Substitutions in a nanobody against a GIY-YIG nuclease family protein

The target is a bacterial GIY-YIG nuclease family protein, possibly just one domain of it.

Target sequence: MYYVYILQSKKNQSLYIGYTTDIEKRLTEHNSGKSQATRPFRPYELIYYEAFVNMKDAKSREEYLKSGWGRRTINKMLKNYFL

Starting nanobody, numbered sequentially rather than by an antibody scheme: DVQLVESGGGLVQAGGSLRVSCAASGRTDDIIAMGWFRQAPGKEREFVAAIFRKGGSTYYADSVKGRFTISRDSAKNTVYLQMNSLKPEDTAVYYCAARTDVVNRNAFSSGSYNYWGQGTQVTVSS

All structures and binding effects here are computed, not measured, and may be mistaken.

Trial 1 made D101Q, N104Q and N106R in the nanobody's CDR3, and predicted affinity fell. Asp101 had hydrogen-bonded to target Asn75 and Asn106 had rested against target Asn12, while Asn104 had no consistent partner. The variant could not be placed reliably on the target. Longer side chains may have fitted poorly, but no single substitution could be blamed. The starting design remained the template.

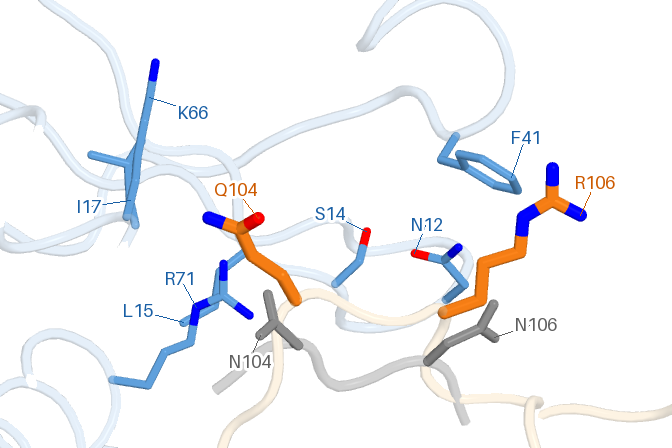
N104Q and N106R near target Asn12, Ser14, Leu15 and Arg71, with old side chains gray, new ones orange and target residues blue. Throughout, dashed lines are the polar contacts of just the one model drawn; the discussion ignores those that don't recur across predictions.

Trial 2 combined K54R in CDR2 with T100V and R105L in CDR3, and it ranked better. Arg54 kept the lysine's contact with target Tyr81 and its hydrogen bond to that residue's backbone, and also reached Phe82. Arginine's flat guanidinium group often sits well beside aromatic rings. Leu105 brushed target Gln13 and Ser14, where arginine had only brushed Ser14, and position 100 stayed out of regular contact. The credit could not be divided, and all three substitutions entered the template.

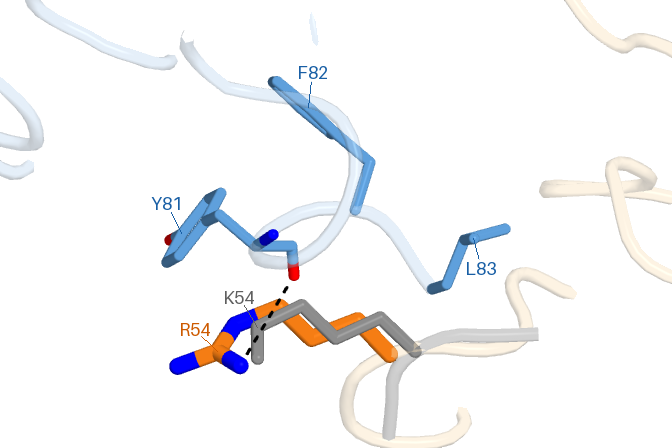
K54R beside target Tyr81, Phe82 and Leu83.

In trial 3, F52Q in CDR2 and V102Q in CDR3 were predicted to diminish binding greatly. Phe52 had lain against target Gln13. Val102 had nestled among target Ile74, Asn75 and Phe82, with its backbone hydrogen-bonded to Asn75. No dependable complex emerged, plausibly because flexible, polar glutamines are poor replacements for hydrophobic packing groups.

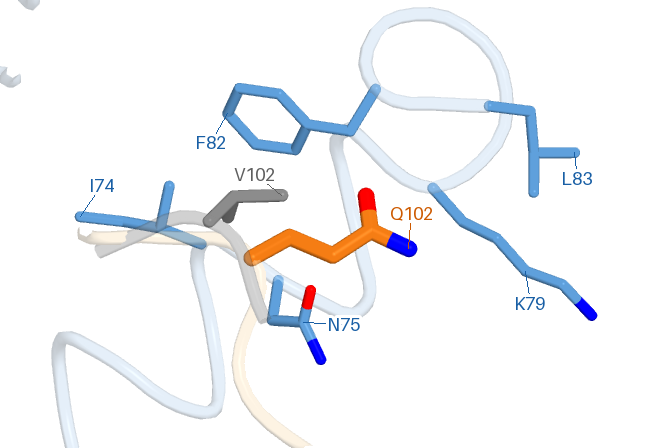
V102Q with target Ile74, Asn75, Lys79, Phe82 and Leu83.

With D101N, L105K and A107T in trial 4, predicted affinity fell sharply. Asp101 and Leu105 had made only glancing contacts, the former with target Asn75 and the latter with Gln13 and Ser14. Ala107 had formed a backbone-to-backbone hydrogen bond with target Asn12. The variant's placement was uncertain. A branched threonine might have disturbed that close approach, though the two charge changes could also have mattered.

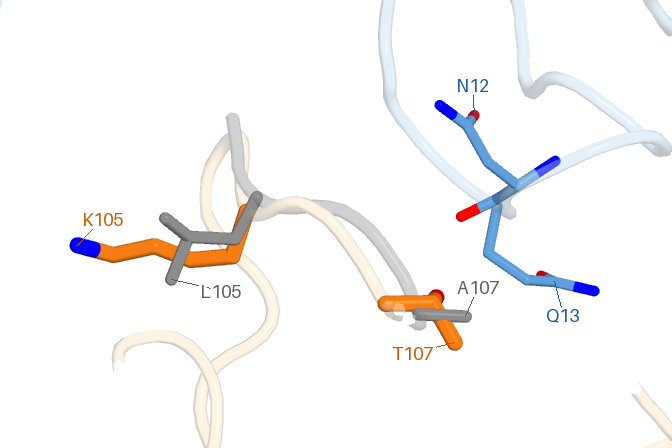
L105K and A107T near target Asn12 and Gln13, with the variant overlaid on the template's pose.

Trial 5, R54F with V103D, ranked far worse. Arg54 had donated a hydrogen bond to the backbone of target Tyr81, which a phenylalanine side chain cannot do. Val103 in CDR3 had leaned on target Arg71 and Ile74. Aspartate might seem a natural partner for Arg71, but it is costly to bury beside an isoleucine. Either change could explain why no convincing binding mode was found.

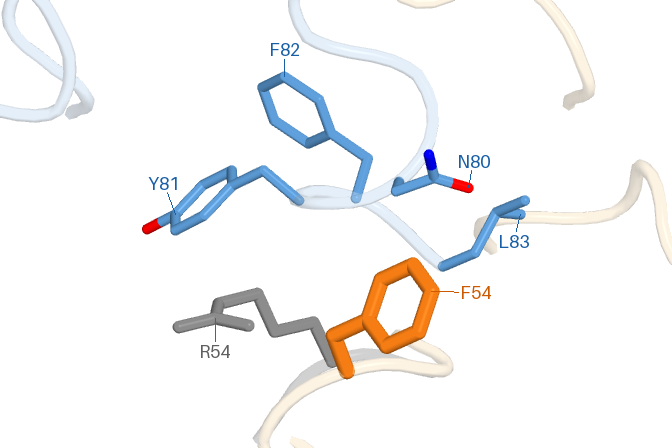
R54F superimposed on the template's pose beside target Asn80, Tyr81, Phe82 and Leu83.

Trial 6 paired I32N in CDR1 with D101V, and predicted affinity dropped steeply. Ile32 had supplied a hydrophobic surface for target Phe82, whereas Asp101 only skimmed Asn75. The variant had no trustworthy pose. Putting a polar amide against the phenyl ring was a likely cost, although the valine's effect was not tested separately.

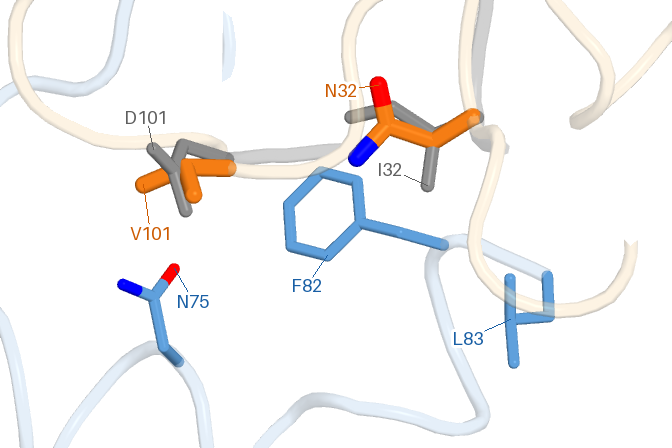
D101V and I32N near target Asn75, Phe82 and Leu83, shown in the template's pose.

F52Q, R54I and N104W, in trial 7, were predicted to diminish binding severely. They removed the ring facing target Gln13 and the side chain that hydrogen-bonded to Tyr81, and added a bulky indole where Asn104 had just grazed Arg71. The complex could not be modelled with confidence, perhaps because two CDR2 contacts were altered at once. The template stayed unchanged.

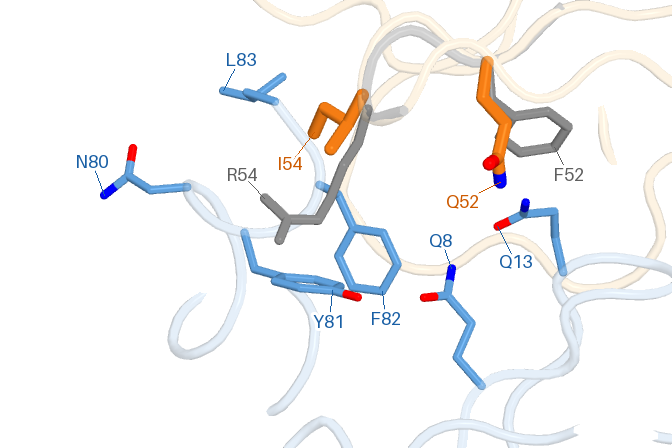
R54I and F52Q laid onto the template's pose, with target Gln13, Tyr81, Phe82 and Leu83.

Trial 8 introduced S57I in CDR2 and G111D in CDR3, and predicted affinity rose. Like the serine before it, Ile57 made only slight contact with target Gln13, and position 111 had no regular partner either way. Arg54 even lost its packing against target Phe82, so the contacts did not explain the gain. Both substitutions were carried into the template.

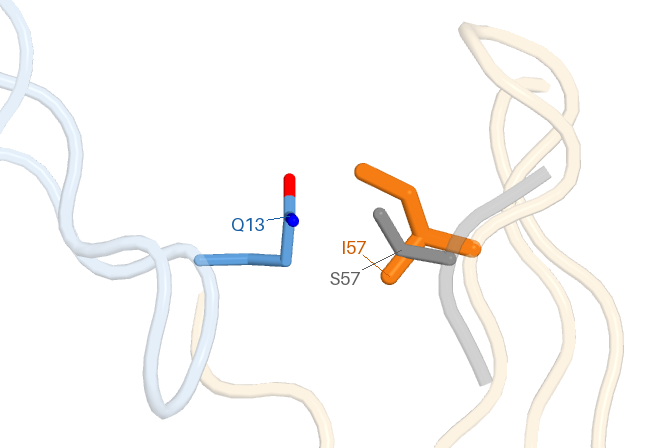
S57I next to target Gln13.

Trial 9, with D29S in CDR1 and V102P, ranked much worse. Asp29 had been at the fringe, just reaching target Leu83, while Val102 had sat among target Leu15, Ile74, Asn75 and Phe82. The variant's position on the target was unresolved. Proline restricts the backbone and lacks its NH, so it was the likelier culprit, possibly by reshaping CDR3 at a closely fitted spot.

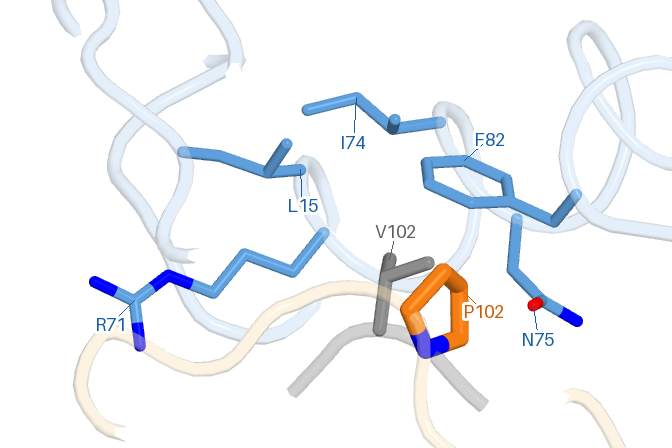
V102P placed in the template's pose among target Leu15, Arg71, Ile74, Asn75 and Phe82.

Trial 10 repeated D29S, this time with R99I in CDR3, and was predicted to boost binding greatly. Ser29 still only skimmed target Leu83, and position 99 had no lasting target contact before or after. Elsewhere, the Val102 backbone gained a hydrogen bond to target Arg71, and Asn106 settled against Asn12. Ile99 may have helped shape the loop, though it was never tested alone. The result also supported blaming proline in trial 9. This variant became the template.

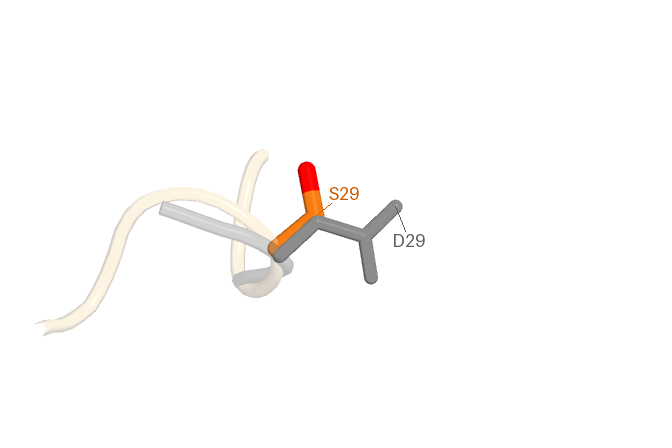
D29S, with no target residue near enough to be drawn.

Predicted affinity fell a long way in trial 11, which made I31T in CDR1 and R54T. Position 31 kept its faint contact with target Leu83. Thr54 still lay against target Tyr81, as arginine had, and hydrogen-bonded to the backbones of Tyr81 and Phe82. The contacts gave no clear reason for the loss, and showed that hydrogen bonding here did not guarantee a good ranking.

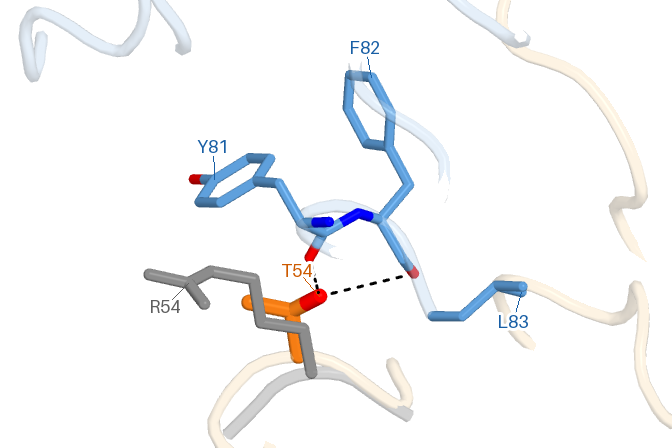
R54T alongside target Tyr81, Phe82 and Leu83.

In trial 12, R53L and R54V together ranked far below the template. These CDR2 arginines had covered the target's C-terminal end, Arg53 against Leu83 and Arg54 against Tyr81, with a hydrogen bond to the latter. The variant yielded no reliable complex. Although those target residues are largely hydrophobic, shorter aliphatic side chains may have lacked the reach or positive charge that suited the chain's end.

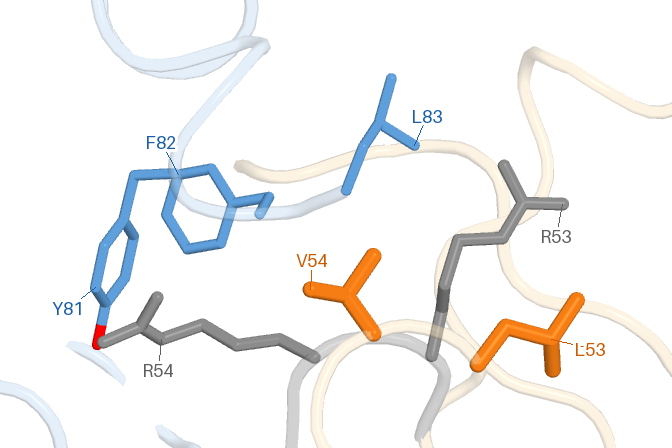
R54V and R53L overlaid on the template's pose near target Tyr81, Phe82 and Leu83.

Trial 13 made Y59P in CDR2 and V100Q, and predicted affinity fell heavily. Tyr59 had lain along target Lys11 and Gln13, hydrogen-bonding to Gln13 and the Lys10 backbone. Proline kept only a light touch on Lys11, while position 100 grazed target Asn75 as before. The Val102 bond to Arg71 vanished, and Asn106 traded packing for a hydrogen bond with Asn12. New contacts from Ile57 to Gln13 and Phe108 to Lys11 apparently could not replace the tyrosine's ring and hydroxyl.

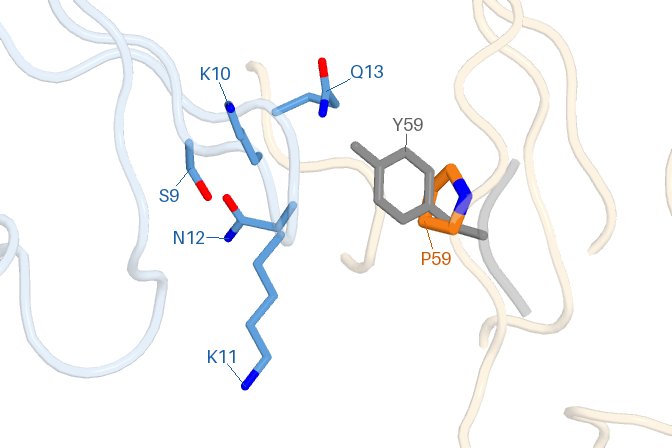
Y59P facing the target segment from Ser9 to Gln13.

The I57H and N106F substitutions of trial 14 were predicted to diminish binding substantially. His57 brushed target Gln13 and Phe106 rested on Asn12, much like their predecessors, and Arg54 even gained a salt bridge to target Glu45. These contacts did not account for the drop, though a large ring may be a poor match for that polar target loop.

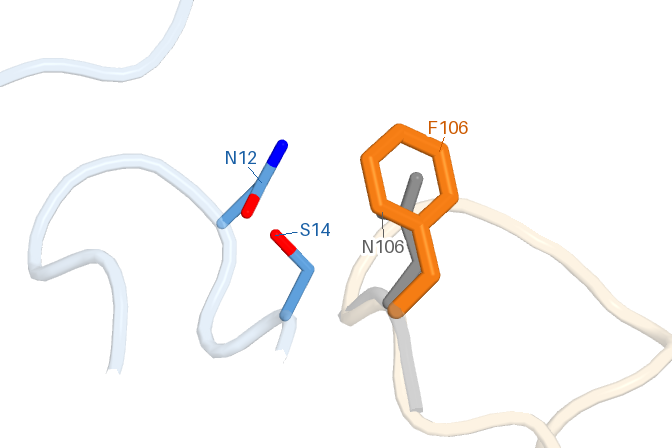
N106F near target Asn12 and Ser14.

Trial 15 combined R54K and V102W and ranked far worse. Val102 had fitted among target Leu15, Ile74, Asn75 and Phe82, with backbone hydrogen bonds to Arg71 and Asn75. No credible pose was obtained for the variant. Lysine at 54 had already engaged target Tyr81 in the starting design, so the stronger suspect was tryptophan, probably too large for the valine's space.

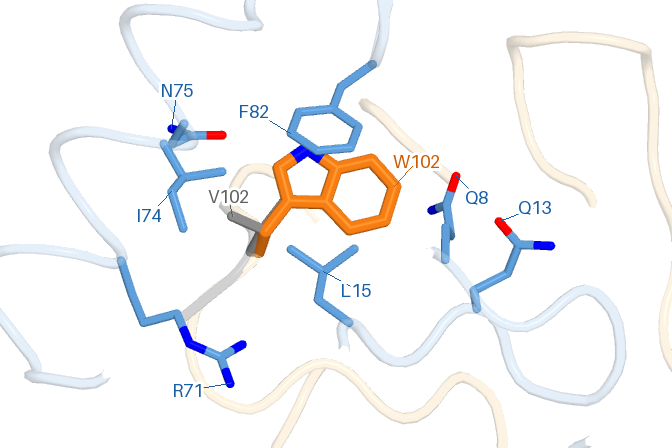
V102W amid target Leu15, Arg71, Ile74, Asn75 and Phe82.

For trial 16, F52I with N114D in CDR3, predicted affinity fell markedly. Ile52 still met target Gln13, and position 114 remained without a regular partner. Asp101 gained a hydrogen bond to target Asn75, but Val102 lost its bond to Arg71 and Leu105 lost its packing against Leu15. Either substitution might have shifted CDR3 away from its earlier fit.

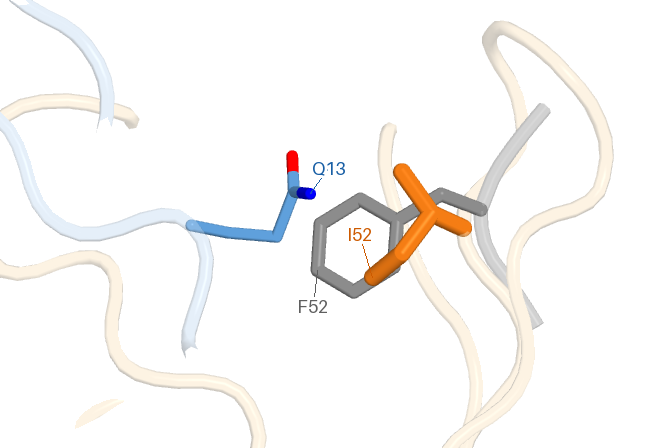
F52I against target Gln13.

Trial 17 brought together R53Q, Y59T and L105G, which were predicted to diminish binding strongly. Arg53 had contacted target Leu83, Tyr59 had engaged Lys10, Lys11 and Gln13, and Leu105 had lain against Gln13 and Leu15. Each replacement was smaller, and the variant could not be positioned with any certainty, plausibly because contact surface was removed in several places.

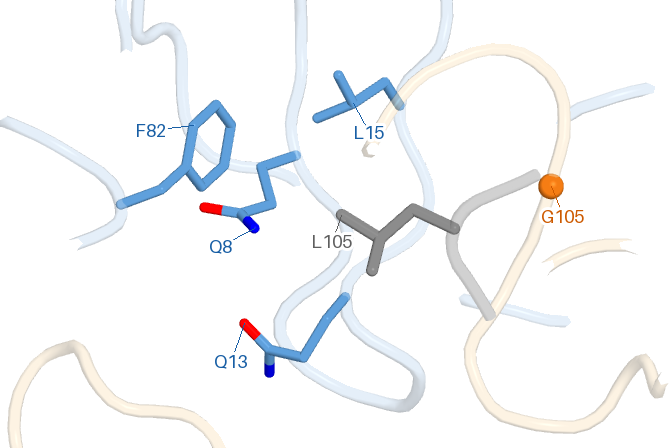
L105G near target Gln8, Gln13, Leu15 and Phe82.

The best design overall was the template from trial 10, carrying D29S, K54R, S57I, R99I, T100V, R105L and G111D. It ranked far better than the start, and its interface was predicted with confidence.

Final sequence: DVQLVESGGGLVQAGGSLRVSCAASGRTSDIIAMGWFRQAPGKEREFVAAIFRRGGITYYADSVKGRFTISRDSAKNTVYLQMNSLKPEDTAVYYCAAIVDVVNLNAFSSDSYNYWGQGTQVTVSS

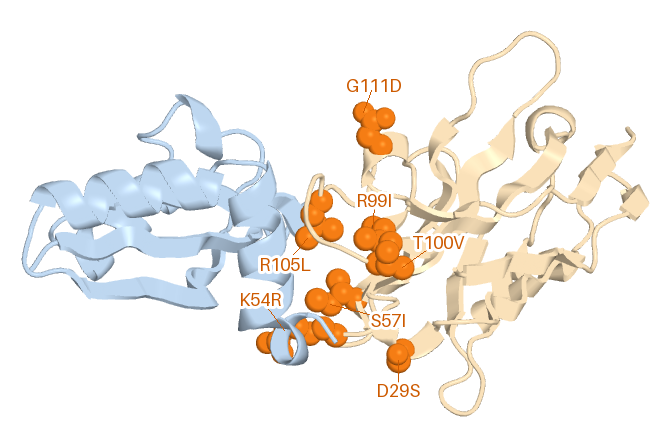
The final complex, with the target pale blue, the nanobody pale orange and side chains that differ from the start as orange spheres.

Since substitutions always came in groups, the preferences at individual positions are inferences. The predictions favor a compact hydrophobic side chain at binder position 102, where valine fits among target Leu15, Ile74, Asn75 and Phe82 and its backbone bonds to Arg71 and Asn75. Around it they favor aliphatic residues: Ile32 against Phe82, Val103 against Arg71, and Leu105 against Gln13 and Leu15.

Along the target stretch from Lys10 to Gln13, they favor the binder's aromatic Phe52, Tyr59 and Phe108, with tyrosine also providing hydrogen bonds, and the small Asn106 and Ala107 beside Asn12. At the target's C-terminal end, they favor long, basic side chains, with Arg53 on Leu83 and Arg54 on Tyr81. Positions with little direct contact also deserve attention, since the largest predicted gain came from changing 29 and 99.

The predictions argue against glutamine, proline or tryptophan at 102, polar replacements at 32 and 103, losing the rings at 52 and 59, large residues at 106, and short or purely hydrophobic side chains at 54.